# A minibinder for a lipocalin-like protein from Roseivirga

A tryptophan, set in a loop between two aspartates, was the landmark of this site on a lipocalin-like domain-containing protein from Roseivirga. Around it lay nonpolar side chains and backbone groups available for hydrogen bonding. Every structure and outcome here came from computer models of the interface, and nothing was measured.

Target sequence: MKKSIYLLLLISFASCRNTDHLSPLDLVGTWQNTALNVDINSVNDTDSMSTLVVAPGEWEKVLSIKPIKTTYWTDGTFASVYIGLDGKELGREKGKWSISNDSLILVSNNYRNAYRVTFSKDQARFVSLLDWDQDGSRDDLYDGWQKKVN

Starting binder, 68 residues: MLLREEKVYNYRIILSKDKDRYEFAFFSESGVVLVFERNLGKDEDPKEVYVKKAKGFLSNFGLSYEEK

Structure prediction before any mutation:
């Protein structure tokens, strides 16, 4: 019965205290970006490589927006809110999250991405190979840090 | 040679050409955020590549781009 497999979310795994494994309990909540590094490998471009770097404390300076707020809910949904420097909402992304083989899978109308997530206190590091430059290859190394908002 | 310039949200997106190389540049209010440079193949339309790059850049921040 294919639907019975999806009921595993009801099997009391809610109290995993293992910080070395991705747990829904560690993810649920609201997070803000603090730093970002994207190494762009352009398969269809010449030998030029580009790196986007946002050091801690430089998000607003580099990107001219506020840190992105992302909320993960227990029902398997998420939302990210993009806010301009003037405090106005510029846009938002909504979708579903799930955990598969210790990877966080995010699915929205605009993307389907898989992240390796590691937690350290109130911080999380999201690492993935993405198609950041839209050249059709998932060869761009995303390495982002987020802090949990209390 | 400037081929296209758009203001989209808090960004300015520029397509330019110098000889055989195309430059796709993304600026915030504080300056350059990211630059892509490449040659385009004979069968590649610079406008279509520009739209793809703009959409990709914005989608990385959860923003949509109007397709043309």
């Amino acid at each position: 019965m294919k639907k019975s497999i999806y009921l595993l979310l009801l099997i009391s795994f809610a109290s995993c205290r293992n910080t070395d494994h991705l747990s829904p309990l560690d993810l649920v909540g609201t997070w803000q970006n603090t730093a970002l590094n994207v190494d762009i490998n352009s398969v269809n471009d010449t030998d030029s490589m580009s790196t986007l770097v946002v050091a801690p404390g430089e998000w607003e300076k580099v990107l001219s927006i506020k840190p992105i707020k992302t909320t993960y809910w227990t029902d398997g949904t998420f939302a990210s809110v993009y806010i301009g420097l003037d405090g106005k909402e510029l846009g938002r992304e909504k979708g579903k999250w799930s955990i598969s083989n210790d990877s966080l899978i995010l699915v929205s109308n605009n993307y389907r991405n898989a992240y390796r997530v590691t937690f350290s206190k109130d911080q999380a590091r999201f690492v993935s190979l993405l198609d950041w430059d839209q050249d059709g290859s998932r060869d761009d190394l995303y390495d982002g840090w987020q802090k949990k908002v209390n | 040679m400037l081929l296209r310039e758009e203001k989209v949200y808090n960004y300015r997106i520029i397509l330019s050409k110098d000889k055989d190389r195309y430059e796709f540049a993304f600026f915030s209010e504080s300056g350059v955020v990211l630059v892509f440079e490449r040659n385009l193949g004979k069968d590649e339309d610079p406008k279509e590549v520009y739209v793809k790059k703009a959409k990709g850049f914005l989608s990385n921040f959860g923003l949509s781009y109007e397709e043309k």

At the start, N60 and F61 on the binder's helix rested against that tryptophan, target W132. The binder's fourth strand ran along target S50, with its L34 touching target I40 and L52. Binder Y11, S28 and S30 hydrogen-bonded to the backbone of target K61 to L63, while binder Y9 and L63 met target L90.

Each round mutated the working design, the best binder so far, and was compared with it. Mutations always refer to the binder. They came in pairs, so their individual effects were hard to separate.

## The binder's helix and neighbouring contacts

Round 1 introduced G56R+L63I, and predicted binding improved. Glycine had hardly reached the target, whereas arginine lay against target W132 and Q134 and hydrogen-bonded to the backbone of D131 and W132. Isoleucine kept the old leucine's contact with target L90 but lost Y82. The binder also shifted, bringing its Y9 against target S64 and I65. Replacing a flexible helix glycine may have helped, though neither mutation was isolated. Both entered the working design.

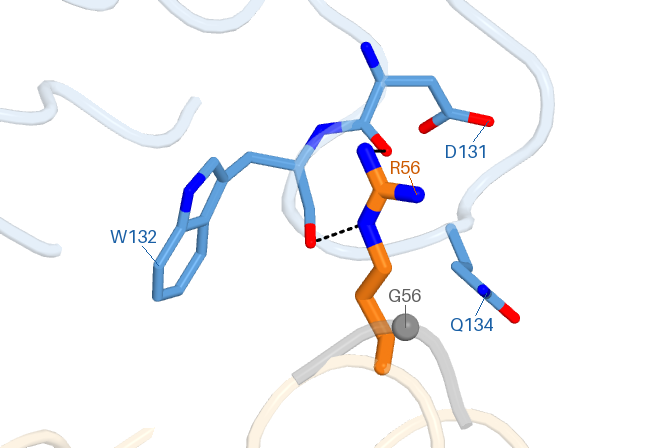
G56R is shown with target D131, W132 and Q134, with the old side chain gray, the new one orange and target residues blue. Throughout, dashed lines are the polar contacts of just the one model drawn; the text follows the consensus of the predictions, so the two can differ.

In round 2, N10M+R56Q underperformed badly in silico. Binder N10 had only grazed target S64, while R56 had engaged the tryptophan loop. The variant had no reliable docked arrangement, so there were no new contacts to explain the decline. It was discarded.

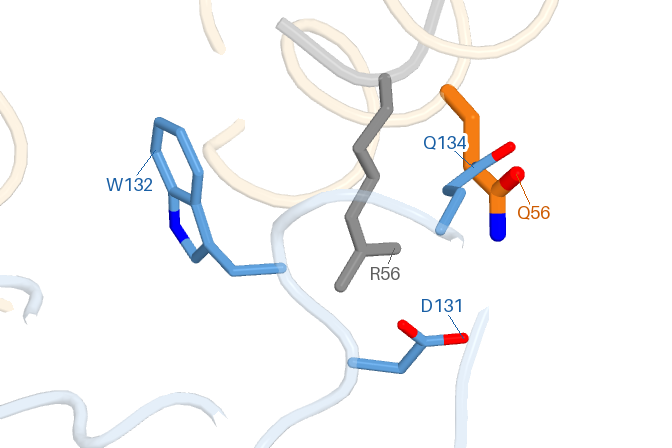
R56Q is overlaid on the earlier design's pose beside target D131, W132 and Q134.

With K52R+F61Y in round 3, the modelled interaction got weaker. Arginine turned a marginal contact with target Q134 into packing and a hydrogen bond to its backbone. Tyrosine touched target L63 and I65 just as phenylalanine had, but its hydroxyl found no target partner, a possible cost among nonpolar neighbours. Binder Y9 and L34 also lost some packing, and neither mutation was kept.

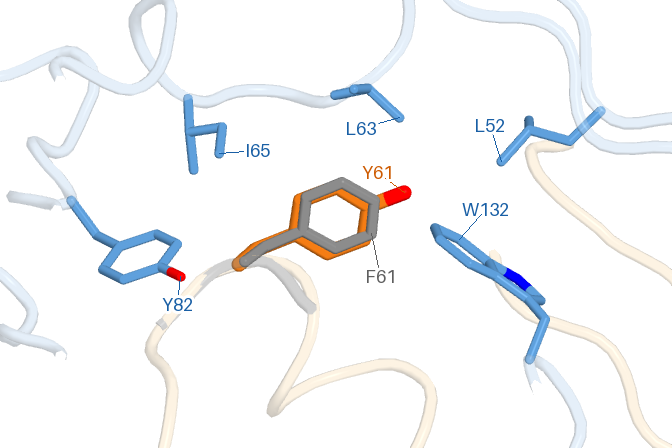
F61Y is shown among target L52, L63, I65, Y82 and W132.

Round 4, Y11F+E37D, came out behind in the prediction. Phenylalanine still leaned on target L63 but lacked the hydroxyl that had bonded to its backbone. Aspartate's main chain gained hydrogen bonds to target S48, which glutamate had scarcely touched. The missing hydroxyl plausibly outweighed that gain, and the working design stayed as it was.

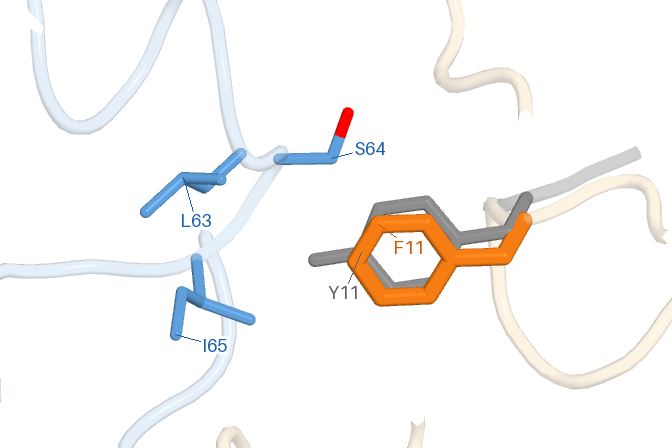
Y11F is shown beside target L63, S64 and I65.

R38K+R56A, in round 5, was predicted to stabilize the complex. Lysine formed a salt bridge with target D47, where arginine had only brushed N44. Alanine gave up the hydrogen bonds of binder R56 and sat against target D133 and Q134. Meanwhile, binder S59 bonded to target Q134 and binder N60 to the backbone of target W132. A small, helix-friendly residue may have let these neighbours settle closer. Both mutations were carried forward.

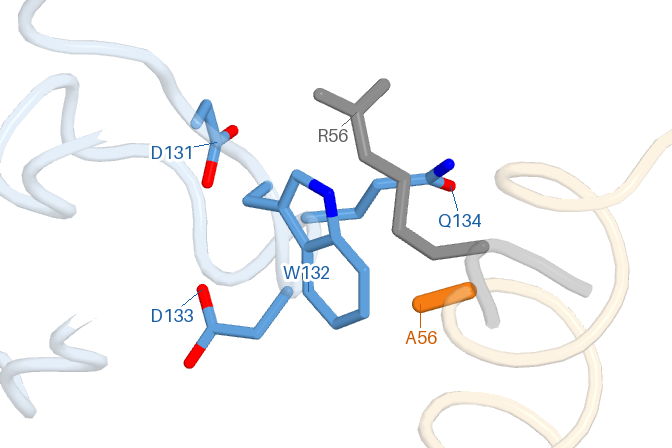
R56A is shown with target D131, W132, D133 and Q134.

## The patches around target L90 and W132

Round 6 tested F57H+I63R, and predicted binding fell sharply. Binder F57 had lightly touched target L52 and W132, and binder I63 had rested on target L90. No dependable pose emerged. Polar or charged groups may have suited these greasy surroundings poorly, and the pair was dropped.

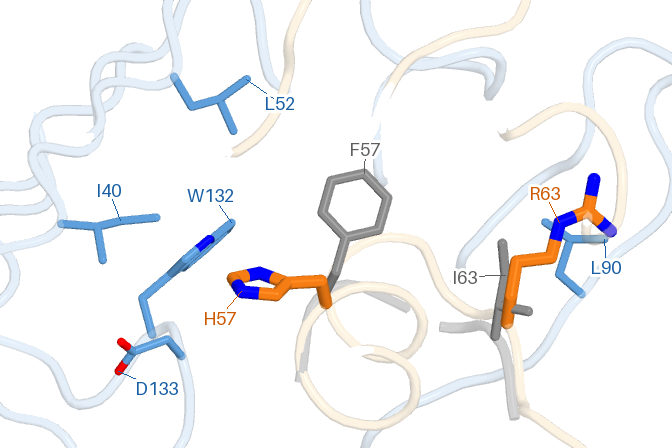
F57H and I63R are shown with target I40, L52, L90, W132 and D133.

Y9M+I63N came out far behind in the prediction for round 7. Binder Y9 had spread across target S64, I65, G84 and L90, hydrogen-bonding to the backbone of S64 and L85. Methionine barely reached target L90, and so did the asparagine replacing I63. Uncovering this patch probably cost more than a new salt bridge from binder K53 to target D133 could repay. The variant was set aside.

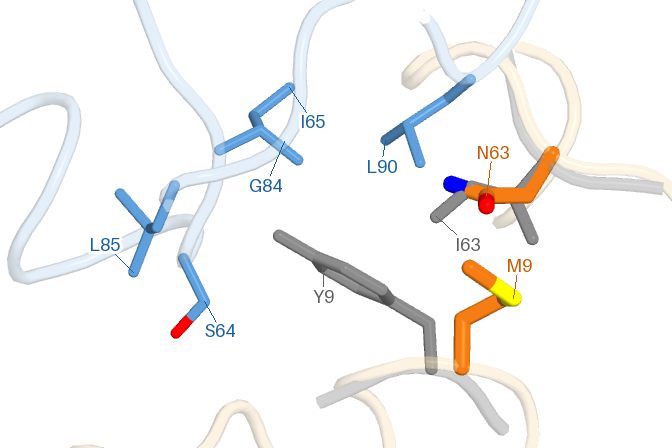
Y9M and I63N are shown near target S64, I65, G84, L85 and L90.

In round 8, Y9Q+N60W was predicted to destabilize the complex severely. It removed both the broadly packed tyrosine and the asparagine that had hydrogen-bonded to the side chain and backbone of target W132. Glutamine offered no ring, and tryptophan could not copy the compact amide. Either might explain why no credible pose was found, and neither was retained.

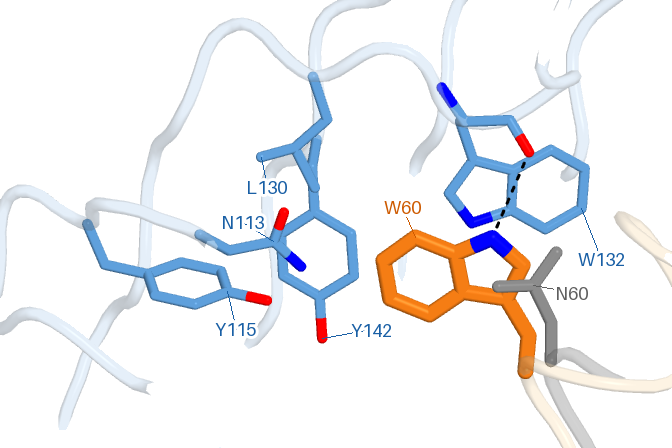
N60W is shown with target N113, Y115, L130, W132 and Y142.

Predicted binding was reduced by E37Y+F57W in round 9. Tyrosine preserved only part of the main-chain bonding between binder E37 and target S48. Tryptophan met target W132 more fully than phenylalanine had, but binder N60 lost its bond to that side chain, and binder V33 left target L52. The larger ring may have disturbed its neighbours. The working design stood.

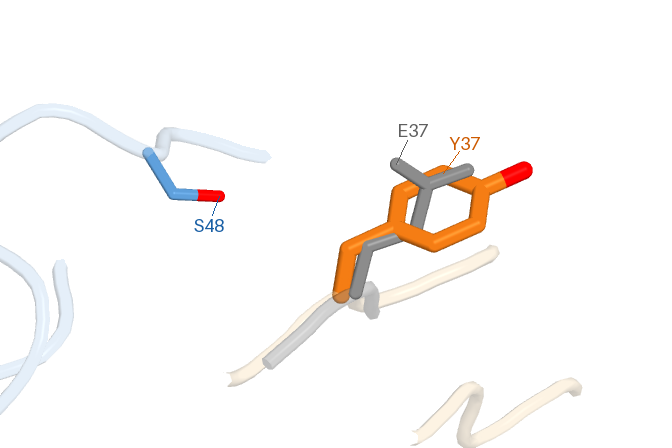
E37Y is shown beside target S48.

Round 10 brought A56P+N60L, which underperformed in silico. Proline touched target W132 in place of alanine's D133 and Q134. Leucine packed on target W132 and Y142 but could make none of asparagine's side-chain hydrogen bonds. The binder shifted, its K53 finding new partners while its Y9 left target S64 and I65. Lost polar bonds or a proline-strained helix could account for the result, and both mutations were rejected.

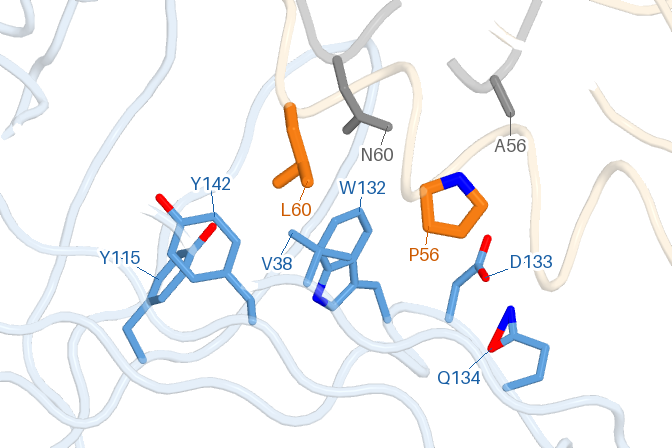
N60L and A56P are shown with target V38, Y115, W132, D133, Q134 and Y142.

The modelled interaction weakened with G62Y+I63W in round 11. Where glycine had made little contact, tyrosine covered target Y82 and L90 to E93, hydrogen-bonding to E93 and the R92 backbone. Tryptophan added target I65 to isoleucine's L90 contact, but binder Y9 lost target S64 and I65. The bulky rings may have displaced Y9 or strained their own loop, so the extra contact did not earn them a place.

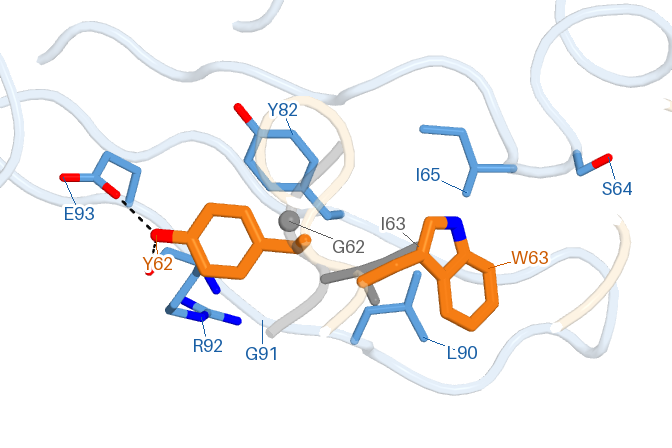
G62Y and I63W are shown among target S64, I65, Y82, L90, G91, R92 and E93.

Round 12 paired Y11E+N60T, and predicted binding was greatly reduced. Binder Y11 had bonded to the backbone of target L63, and binder N60 to that of target W132. No trustworthy pose remained. Glutamate normally cannot donate a hydrogen bond as tyrosine does, and threonine may have been too short to stand in for asparagine. Neither was adopted.

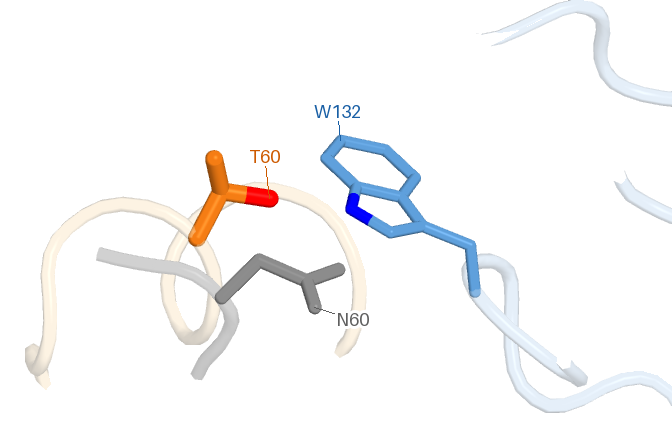
N60T is overlaid on the earlier design's pose beside target W132.

E29I+F57V, in round 13, fell far behind in the prediction. Binder E29 had only skimmed target S64, and binder F57 had skimmed target L52 and W132, so the old contacts did not explain the absence of a convincing pose. Valine is a poor helix former, and the binder's own fold may have suffered. The working design was retained.

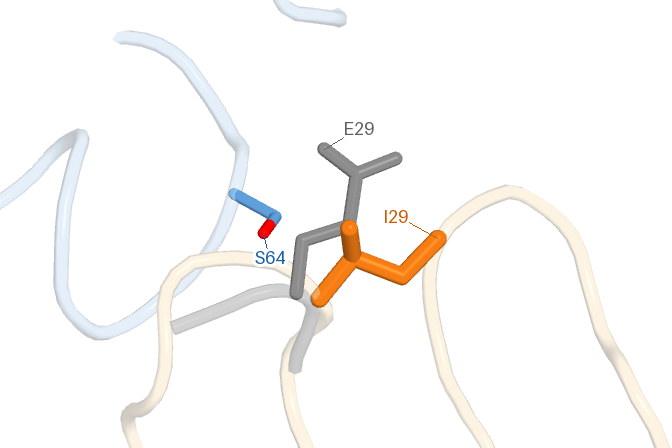
E29I is overlaid on the earlier design's pose beside target S64.

## The binder's fourth strand and its surroundings

For N10L+L34I in round 14, the modelled interaction got much weaker. Binder N10 had been marginal at target S64 and L85, but binder L34 had nestled among target I40, S50, T51 and L52. The variant could not be placed with confidence and was dropped. Isoleucine branches nearer the backbone and may have fitted that surface badly, although leucine could also have upset the loop at position 10.

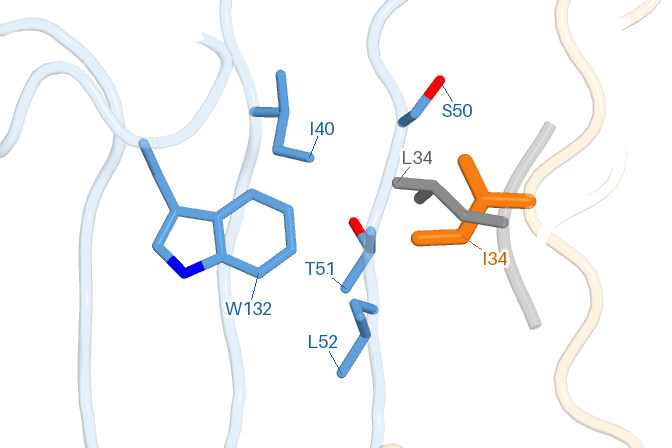
L34I is shown with target I40, S50, T51, L52 and W132.

Round 15 tried F36W+A56Y, which was predicted to destabilize the complex. Tryptophan touched the same target residues as phenylalanine, I40 and D133. Tyrosine reached target D131 and W132, keeping alanine's Q134 contact but losing D133. Despite gains elsewhere, hydrogen bonds from binder S59 to target Q134 and binder E37 to target S48 disappeared, suggesting that the added bulk unsettled nearby residues. Neither mutation stayed.

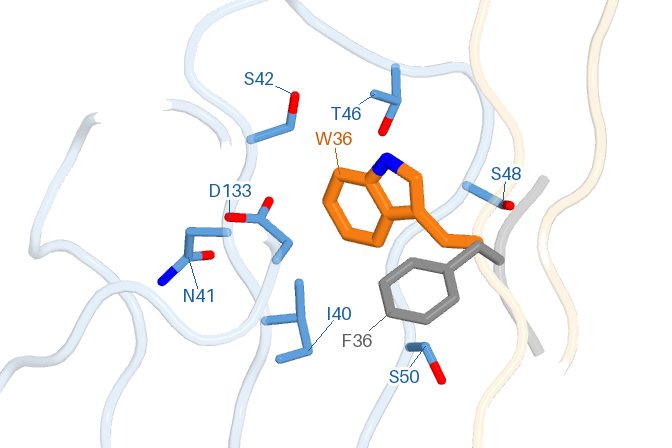
F36W is shown with target I40, N41, S42, T46, S48, S50 and D133.

In round 16, N10P+V33L outperformed the working design in silico. Proline packed on target S64 and I65, where asparagine had made little contact, and binder Y9 left those residues while gaining target D86. Leucine kept valine's contact with target L52 and extended to V62 and L63. Better nonpolar coverage and a stiffer loop were both plausible reasons. The pair joined the working design.

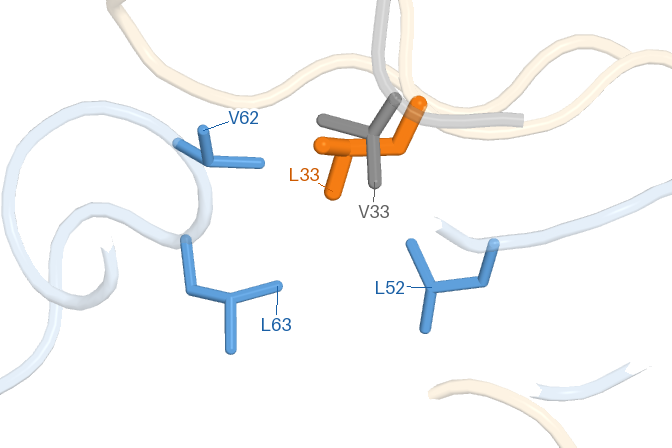
V33L is shown against target L52, V62 and L63.

Y11V+N60Y, in round 17, cut predicted binding drastically. Valine had no hydroxyl for the backbone of target L63, and tyrosine replaced the small amide that had bonded to target W132. No reliable pose was obtained, and the variant was discarded. Every substitution at either position had accompanied a worse prediction, though always alongside another mutation.

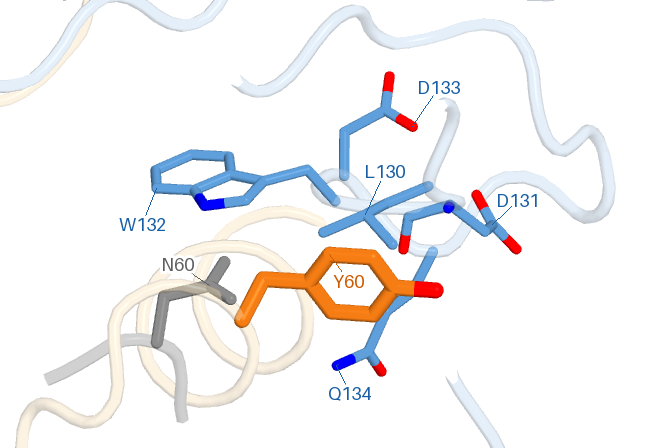
N60Y is overlaid on the earlier design's pose with target L130, D131, W132, D133 and Q134.

Round 18 made F36L+V49W, and predicted binding was essentially unchanged. Leucine kept phenylalanine's contact with target I40 but lost S50. Tryptophan just brushed target D45, from a position where valine had made no lasting contact. Binder K53 gained a salt bridge to target D133 while binder N60 lost a bond to target W132, so the effects may have cancelled. The working design was left alone.

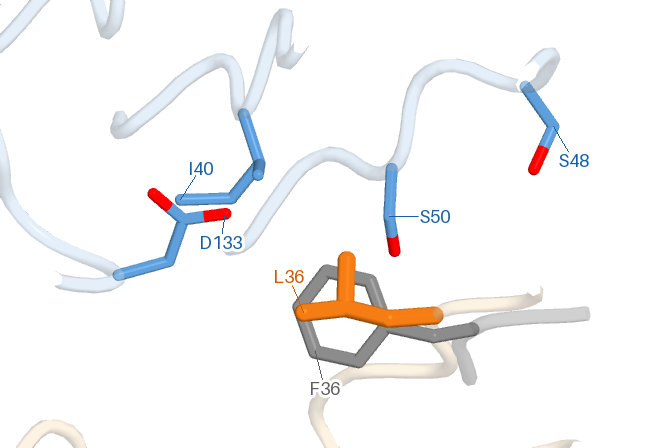
F36L is shown with target I40, S48, S50 and D133.

With V35P+V49W in round 19, the modelled interaction was weaker. Position 49 stayed clear of the target, and proline kept valine's main-chain hydrogen bond to target S50. However, binder L34 lost target S50, binder S28 lost target L63, and binder N60 lost a bond to target W132. Since V49W had also appeared in the neutral round 18, suspicion fell on proline, which tends to distort strands. The pair was not kept.

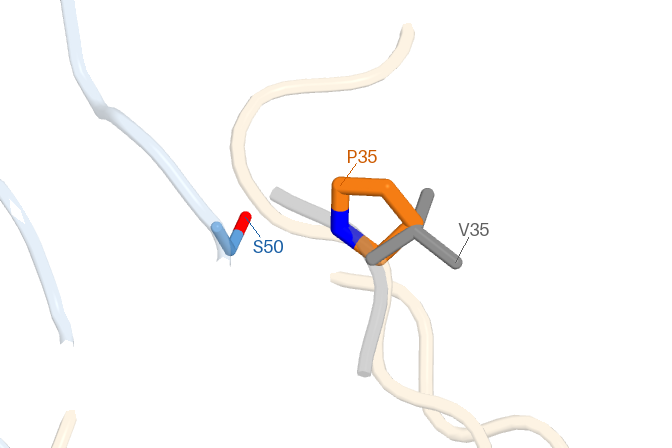
V35P is shown beside target S50.

## What this target wants from a binder

The best design was the one from round 16, which differed from the start by N10P+V33L+R38K+G56A+L63I. Its predicted binding was far better than the starting binder's, and its interface was modelled with confidence.

Final binder: MLLREEKVYPYRIILSKDKDRYEFAFFSESGVLLVFEKNLGKDEDPKEVYVKKAKAFLSNFGISYEEK

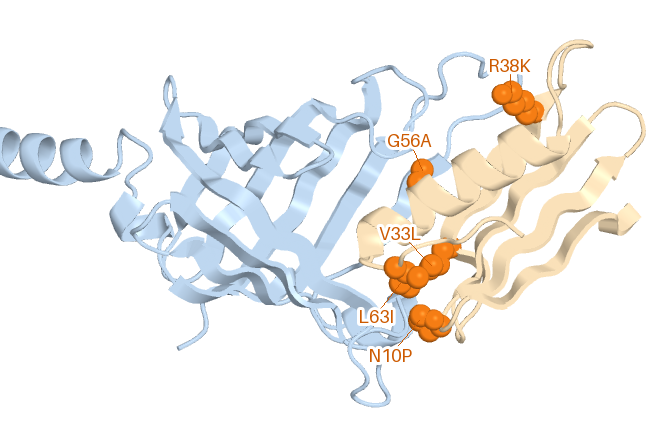
The whole final complex is shown with the target pale blue, the binder pale orange and the side chains that differ from the start as orange spheres.

The predictions favored well-fitted nonpolar contacts held in place by hydrogen bonds. At target W132, that meant asparagine at binder position 60, phenylalanines at 57 and 61, and alanine at 56, where arginine had also served. At target L63, it meant tyrosine at binder position 11, supplying both a ring and a hydroxyl. Leucines at binder positions 33 and 34 covered the patch around target L52, while the main chain at 35 and 37 bonded to target S50 and S48. Binder Y9 and I63 covered target L90, and binder P10 lay on target S64 and I65.

Binder position 36 appeared to accept phenylalanine or leucine, and 49 contributed little. Binder K38 had no steady target contact in the final model, where binder R21 paired with target D47.

Bearing in mind that mutations were tested in pairs, the predictions argued against replacing binder Y9, Y11, L34 or N60, putting polar groups at 57 or 63, or placing proline at 35 or 56. They also disfavored larger rings around the rim, which often gained contacts of their own while neighbouring residues lost theirs.